Biochemist: The target is the UPF0125 protein C8261_03070 from Pseudomonadota, possibly just one domain of it. The site spans several strands and their neighbouring loops, and the binder is a 67-residue minibinder.

Target sequence: MRVGVAYADGGRQVWLRVDVADGATALDAIERSGLLDMYPTIDLETQKVGVFGKVVQLDTALQPGDRVEVYRAIICDPTQVPRRDSDDED

Starting binder: MTELEKLYVLLFRADMILIERFERNGGEVDYRALWDELQRIADSYGLSPAGRRYFNREVRRMFRLYQ

Structure prediction before any mutation:
Amino acid sequence: MRVGVAYADGGRQVWLRVDVADGATALDAIERSGLLDMYPTIDLETQKVGVFGKVVQLDTALQPGDRVEVYRAIICDPTQVPRRDSDDED
Amino acid sequence: MTELEKLYVLLFRADMILIERFERNGGEVDYRALWDELQRIADSYGLSPAGRRYFNREVRRMFRLYQ
Repeated sequence: MRVGVAYADGGRQVWLRVDVADGATALDAIERSGLLDMYPTIDLETQKVGVFGKVVQLDTALQPGDRVEVYRAIICDPTQVPRRDSDDED
Repeated sequence: MTELEKLYVLLFRADMILIERFERNGGEVDYRALWDELQRIADSYGLSPAGRRYFNREVRRMFRLYQ
């Protein structure tokens, strides 16, 4: 089945297409796309992934035509948005 | 959908929209119009005030990379 893998982080964007086995997971698609080789700083233990705007687990099975989205890292408590290290305005 | 999940998705959408418009328009982006559009999108997700402040801060940071 054919799926997409997309990544964007504030100045970089890539949208890859990959063929995977039926029932392949989001992790399978990310690995087969070569995204991690292109951007070795992506760390799937800290960065979330999703499908069409819904966060999913890496072991989530995909359907044909799905787009896996690798999200930029956010290091925050959802009840308290933490301060960032860089201080532009905050 | 948790507050953090909303932020992941919203920031991804903001990045994708900004990059596409920047490239489509040869580097000429109406940042006020884009800001207003992103606020409407964020409204649909129902962020807390703290989550909205974080989103707005990150969008301003994104815009600075392109300006």

Structural biologist: The binder's first helix lies across the site, supported by its third. Every structure and effect on binding here comes from computation, not experiment. Each step makes substitutions in the parent sequence, the best binder so far, and only improvements carry forward.

Biochemist: Consider arginine in place of Tyr8 and glutamate in place of Asp15. Does predicted binding rise, fall or hold?

Structural biologist: It falls. In the parent, Tyr8 rests against the target's Lys48, Tyr71 and Ile74, while Asp15 forms a salt bridge with its Arg72. The variant cannot be placed reliably, so contacts offer no explanation.

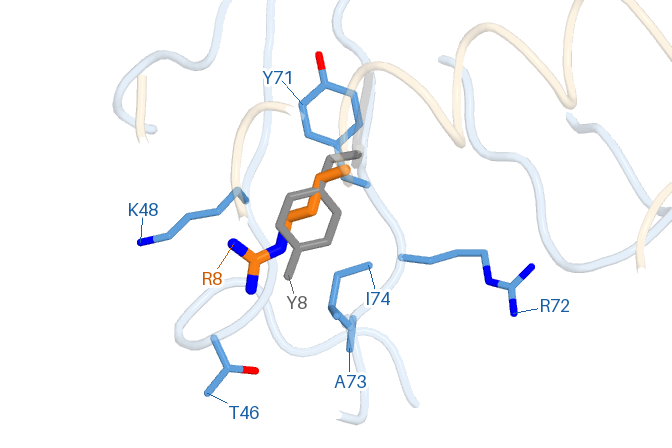
Arginine in place of Tyr8 near target Lys48, Tyr71 and Ile74, with the old side chain gray, the new one orange and target residues blue. Each close-up shows one of several predicted models, with close polar atoms joined by dashes; the text goes by what most predictions agree on, which may be fewer bonds.

Biochemist: Does aspartate in place of Glu5, with arginine in place of Tyr8, give the target a stronger predicted partner?

Structural biologist: Yes, a stronger one, and this becomes the parent sequence. Asp5 still touches the target's Val55, and Arg8 keeps the tyrosine's neighbours, plausibly through its long aliphatic stem. The binder's Phe12 also reaches target Tyr7. Neither substitution can be credited alone.

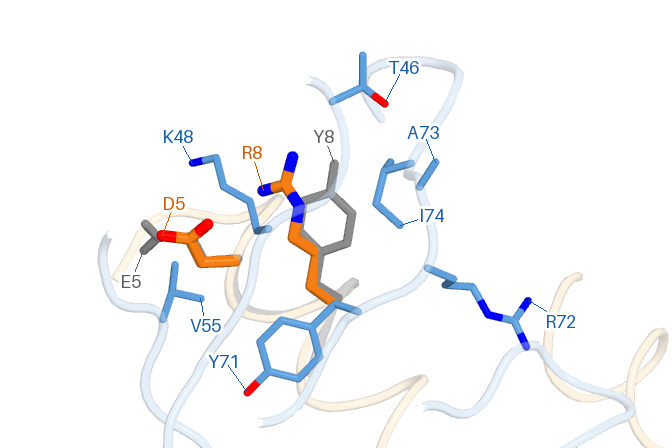
Arginine in place of Tyr8 and aspartate in place of Glu5, near target Lys48, Val55, Tyr71 and Ile74.

Biochemist: Is glutamate in place of Asp15, with arginine in place of Glu23, a predicted improvement or a regression?

Structural biologist: An improvement, and both carry forward. The longer Glu15 gives up the salt bridge to target Arg72 but hydrogen-bonds to the backbone of Gly11 as well as Gly10. Arg23 makes no steady contact, while Asp5 gains a salt bridge to target Lys48. Arg8 and Glu15 fared worse together in the first step, so their surroundings seem to matter.

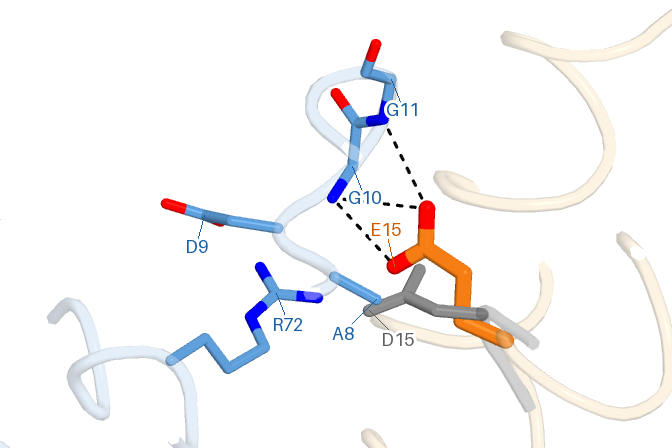
Glutamate in place of Asp15, near target Gly10, Gly11 and Arg72.

Biochemist: With leucine in place of Glu3 and methionine in place of Phe12, would predicted binding suffer?

Structural biologist: Yes, badly. Position 3 stays clear of the target. Phe12 covers the target's Ala6, Tyr7, Ala8, Glu69 and Tyr71, and methionine loses Ala8. A flexible chain probably fills this surface less well than a flat ring.

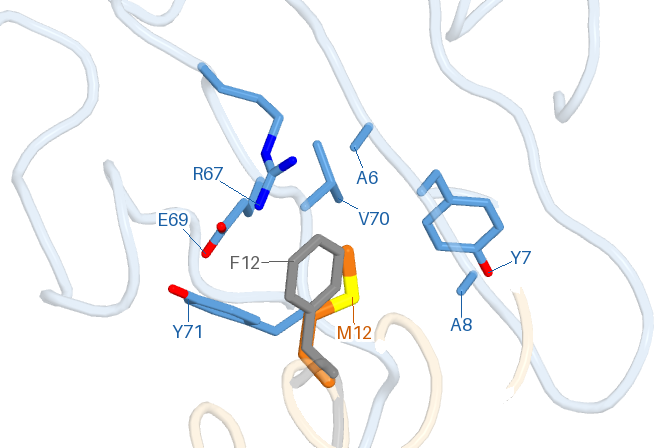
Methionine in place of Phe12, near target Ala6, Ala8, Glu69 and Tyr71.

Biochemist: Is glutamine in place of both Arg8 and Ile19 predicted to favour binding?

Structural biologist: No, it is strongly unfavourable. Gln8 keeps the target's Tyr71 and Ile74 but leaves Lys48, while Gln19 still touches target Gln13. Removing a positive charge beside Lys48 might seem helpful, but arginine's reach may matter more.

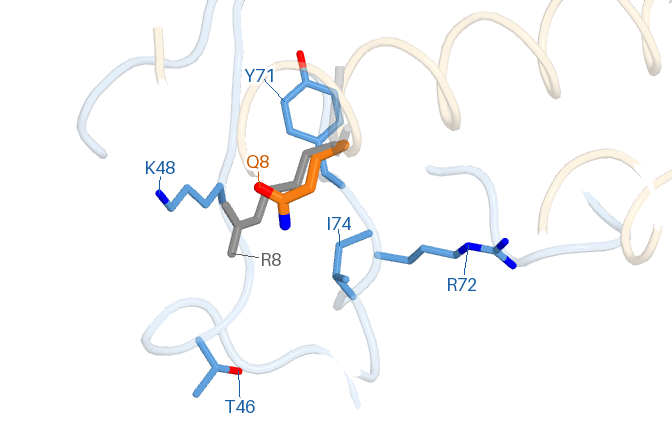
Glutamine in place of Arg8, near target Lys48, Tyr71 and Ile74.

Biochemist: With arginine in place of Leu11 and alanine in place of Leu65, is the modelled complex more or less stable?

Structural biologist: Less stable. Leu11 leans on the target's Arg72. Arg11 adds hydrogen bonds to the backbone of Arg72 and Ala73, but brings like charges together, and Ala65 loses target Gly10. Repulsion or lost packing could outweigh the new bonds.

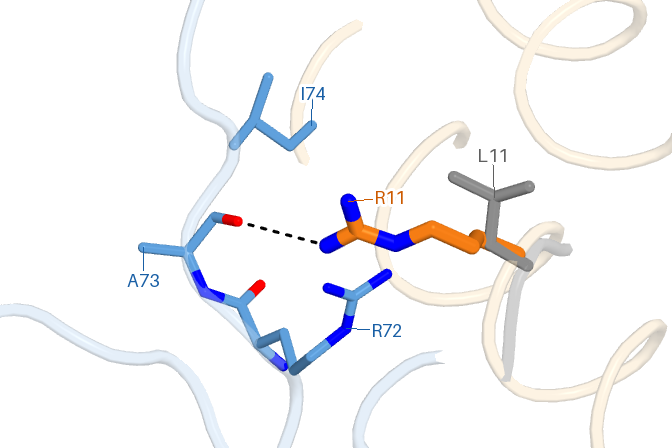
Arginine in place of Leu11, near target Arg72 and Ala73.

Biochemist: Consider leucine in place of Glu15 and threonine in place of Pro49. What happens to predicted binding?

Structural biologist: It drops sharply. Leu15 touches the target's Ala8 and Asp9, but its side chain cannot hydrogen-bond to the backbone of Gly10 and Gly11. That seems the likelier cause, since neither residue at position 49 makes steady contact.

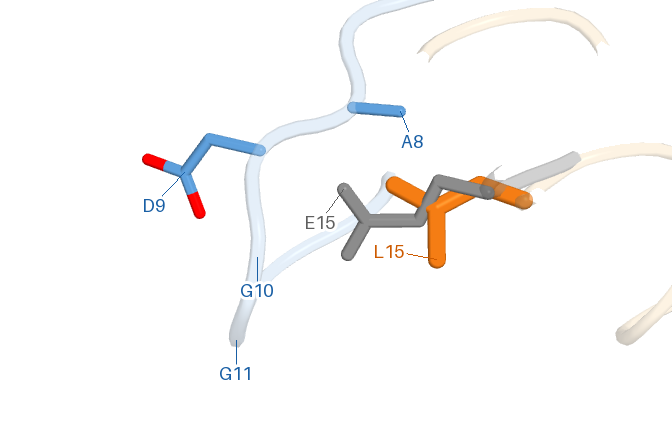
Leucine in place of Glu15, near target Ala8, Asp9, Gly10 and Gly11.

Biochemist: Does alanine in place of Ile19, with isoleucine in place of Leu65, make a stronger predicted partner?

Structural biologist: Yes, much stronger, and this is the new parent sequence. Ala19 and Ile65 keep their predecessors' contacts with target Gln13 and Gly10. Meanwhile, the binder's Glu15 gains target Asp9, and its Met16 gains Ala8. Less bulk at position 19 may let the helix settle closer, though the two substitutions cannot be separated.

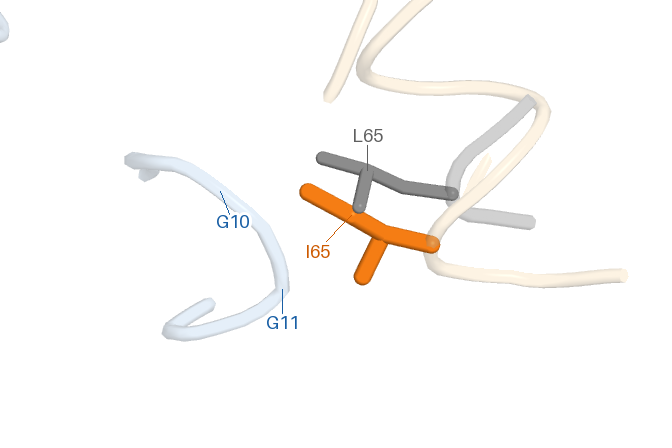
Isoleucine in place of Leu65, near target Gly10 and Gly11.

Biochemist: Is isoleucine in place of Asp5, with aspartate in place of Glu15, an improvement or a regression in the predictions?

Structural biologist: A large regression. No dependable pose emerges, so the new contacts are unknown. Isoleucine cannot form Asp5's salt bridge to target Lys48, and aspartate shortens the side chain that holds the target's glycine loop. Either might contribute.

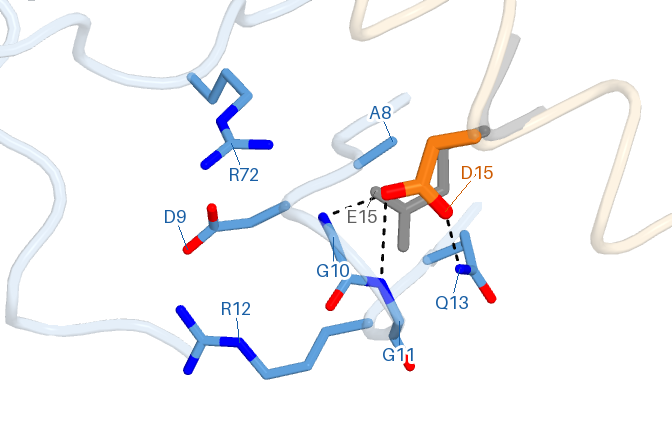
Aspartate in place of Glu15, near target Gly10, Gly11 and Arg72.

Biochemist: Would predicted binding suffer with methionine in place of Phe12 and phenylalanine in place of Tyr66?

Structural biologist: Yes, severely. Met12 lacks the ring's contacts with target Ala8 and Arg67, and Phe66 leaves target Gly11 to merely graze Gln13. Both variants with Met12 fare much worse, which suggests the ring matters, although each has a second substitution.

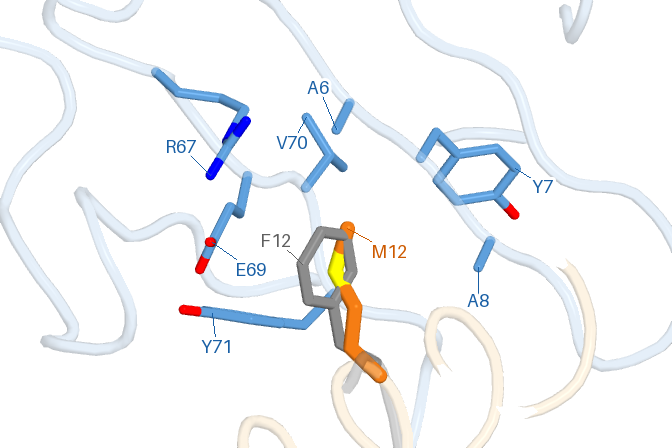
Methionine in place of Phe12, near target Ala8, Arg67, Glu69 and Tyr71.

Biochemist: Is asparagine in place of Asp5, with phenylalanine in place of Glu15, favourable for modelled binding?

Structural biologist: No, very unfavourable. Neutral Asn5 keeps target Val55 but loses the Lys48 salt bridge. Phe15 lies against the target's Ala8, Asp9, Gly10 and Arg72 without the backbone hydrogen bonds. Hydrophobic bulk seems a poor exchange for these polar links.

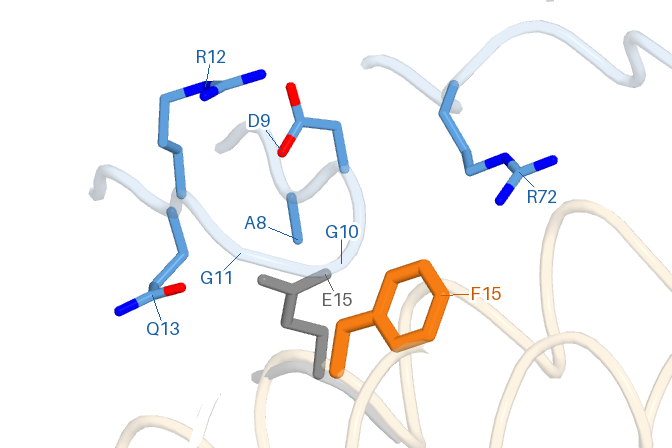
Phenylalanine in place of Glu15, near target Ala8, Asp9, Gly10 and Arg72.

Biochemist: With glutamate in place of Asp5 and isoleucine in place of Val9, is the complex predicted to gain or lose stability?

Structural biologist: It loses a great deal, although both substitutions are conservative. Glu5 keeps the charge yet misses the salt bridge to target Lys48. Ile9 meets the target's Gly53 and Tyr71, just as valine does. There may be little room for longer side chains here.

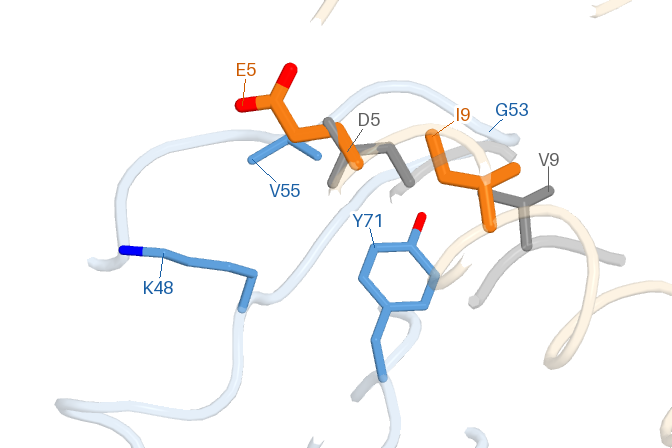
Isoleucine in place of Val9 and glutamate in place of Asp5, near target Lys48, Gly53, Val55 and Tyr71.

Biochemist: Consider lysine in place of Glu3 and arginine in place of Met16. Does predicted binding rise or fall?

Structural biologist: It falls steeply. Met16 nestles against the target's Ala6, Ala8, Gln13 and Trp15, whereas Arg16 only skims the latter two. This largely nonpolar patch probably suits a charged group poorly. Lys3 just brushes target Asp88.

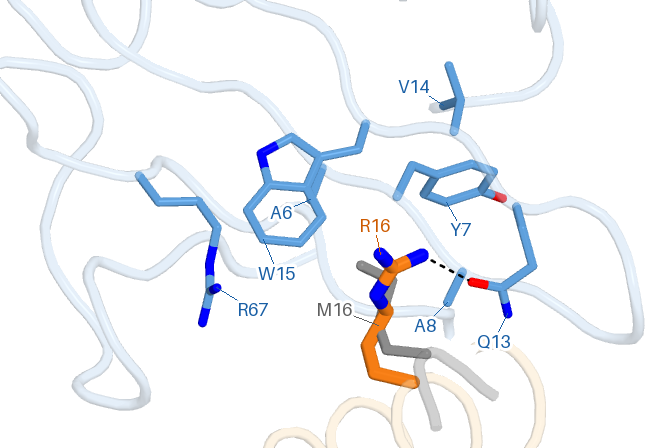
Arginine in place of Met16, near target Ala6, Ala8, Gln13 and Trp15.

Biochemist: Does threonine in place of Arg8, with lysine in place of Phe12, give a stronger partner in the predictions?

Structural biologist: No, a far weaker one, and its position on the target is uncertain. Both parent residues press on target Tyr71. Shortening one and charging the other plausibly undermines the middle of the interface.

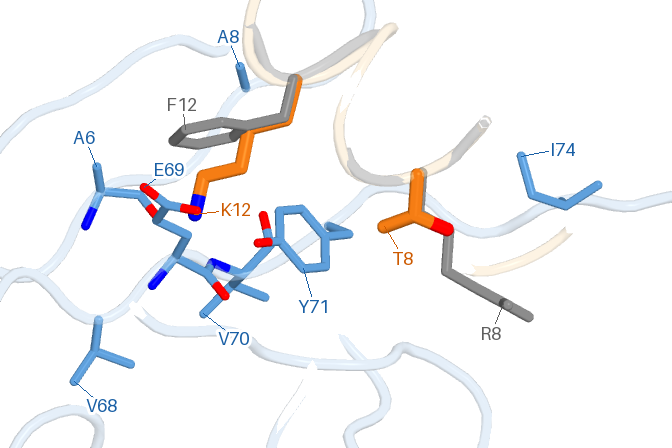
Lysine in place of Phe12 and threonine in place of Arg8, overlaid on the parent's pose near target Ala6, Glu69, Tyr71 and Ile74.

Biochemist: Is glutamine in place of Ala50, with tyrosine in place of Arg53, a predicted improvement or a regression?

Structural biologist: Neither; it performs on par, so the parent sequence stays. The original residues make no steady contact. Tyr53 now rests on target Val81 and Gln50 grazes it, but binder Met16 loses target Ala8. Extra contact at this edge brings no evident net gain.

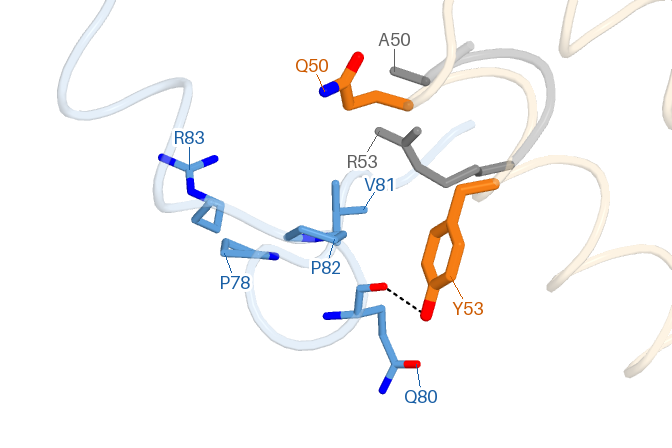
Tyrosine in place of Arg53 and glutamine in place of Ala50, near target Gln80, Val81 and Pro82.

Biochemist: With leucine in place of Ala19 and aspartate in place of Ile65, would modelled binding suffer?

Structural biologist: Yes, greatly. Leu19 still touches target Gln13, but Asp65 loses target Gly10, and binder Met16 slips off target Ala8. This fits a preference for a small residue at 19 and a hydrophobic one at 65, without showing which matters more.

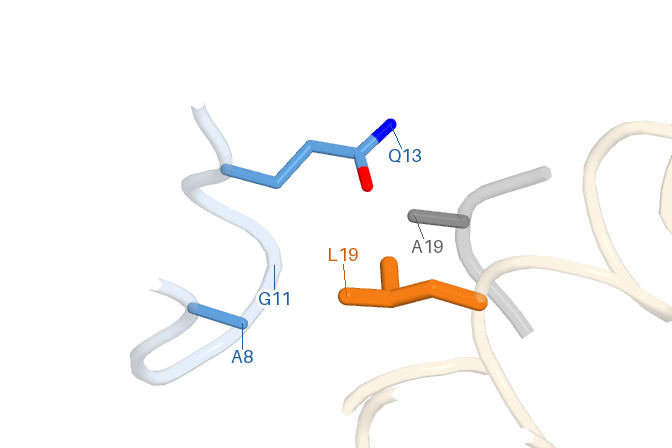
Leucine in place of Ala19, near target Ala8, Gly11 and Gln13.

Biochemist: Is aspartate in place of Glu3, with glutamate in place of Arg23, predicted to be favourable?

Structural biologist: No, unfavourable. In the present parent, Arg23 hydrogen-bonds to target Gln13, and glutamate loses that contact. This is the likelier explanation, as neither acid at position 3 engages the target.

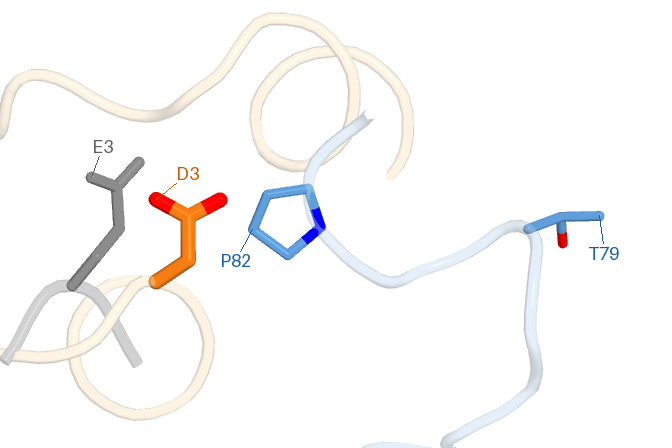
Aspartate in place of Glu3, with target Thr79 and Pro82.

Biochemist: With tryptophan in place of Arg8 and glutamine in place of Tyr66, is the modelled complex more or less stable?

Structural biologist: Much less stable. Trp8 keeps the target's Lys48, Tyr71 and Ile74, but binder Asp5 loses its salt bridge to Lys48, perhaps disturbed by the bulky ring. Gln66 also gives up the tyrosine's contact with target Gly11.

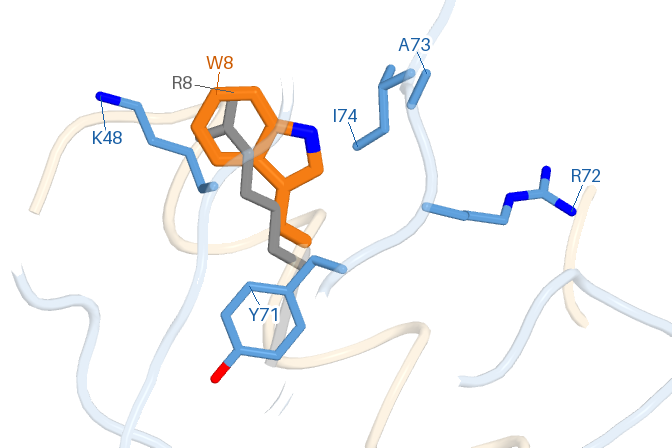
Tryptophan in place of Arg8, near target Lys48, Tyr71 and Ile74.

Biochemist: Consider tryptophan in place of both Leu11 and Tyr54. Does that raise, lower or preserve predicted binding?

Structural biologist: It lowers it substantially. Trp11 spreads from target Arg72 onto Ala8, Asp9 and Gly10, and Trp54 adds target Val81 to Ile74. However, binder Glu15 loses target Asp9, and Met16 loses Ala8. The larger rings may displace their neighbours.

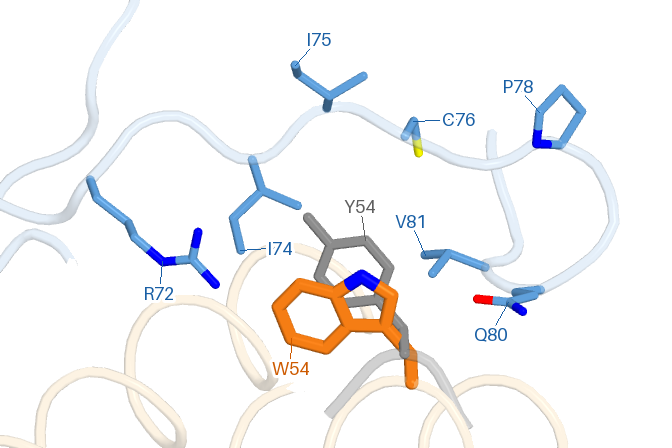
Tryptophan in place of Tyr54, near target Ile74 and Val81.

Biochemist: Which design is best overall?

Structural biologist: The one from the eighth step, carrying Asp5, Arg8, Glu15, Ala19, Arg23 and Ile65. It has a confidently modelled interface and is predicted to bind far better than the starting binder.

Its sequence: MTELDKLRVLLFRAEMILAERFRRNGGEVDYRALWDELQRIADSYGLSPAGRRYFNREVRRMFRIYQ

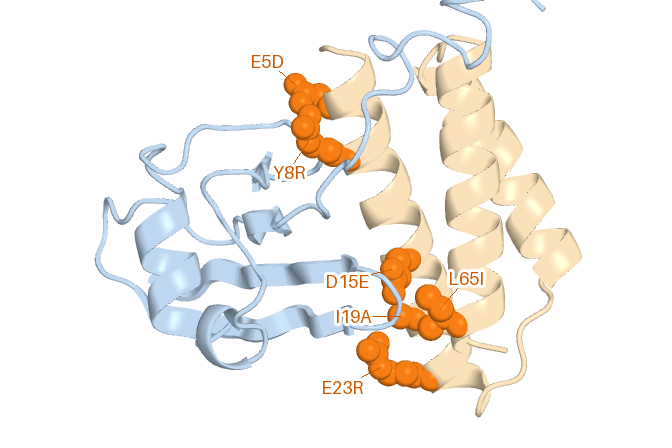
The whole final complex, with the target pale blue, the binder pale orange and side chains that differ from the start as orange spheres.

Biochemist: What does this target want from a binder?

Structural biologist: Paired substitutions leave individual roles tentative, but the predictions favour a nonpolar centre flanked by polar anchors. At the centre, aromatic Phe12 and hydrophobic Met16 cover the target's strands around Ala6 and Ala8. On one side, short, acidic Asp5 pairs with target Lys48, while slender Arg8 and compact Val9 meet Tyr71. On the other, Glu15 hydrogen-bonds to the backbone of target Gly10 and Gly11, with small Ala19 and long Arg23 beside target Gln13. The binder's Ile65 and Tyr66 pack against that glycine loop, and its Leu11 and Glu58 flank target Arg72.

The predictions argue against positive charge at binder positions 11, 12 and 16, hydrophobic residues at 15, and losing the aspartate at 5 or the ring at 12. They also discourage tryptophan at 8, 11 and 54, where equal or broader coverage comes with the loss of existing contacts.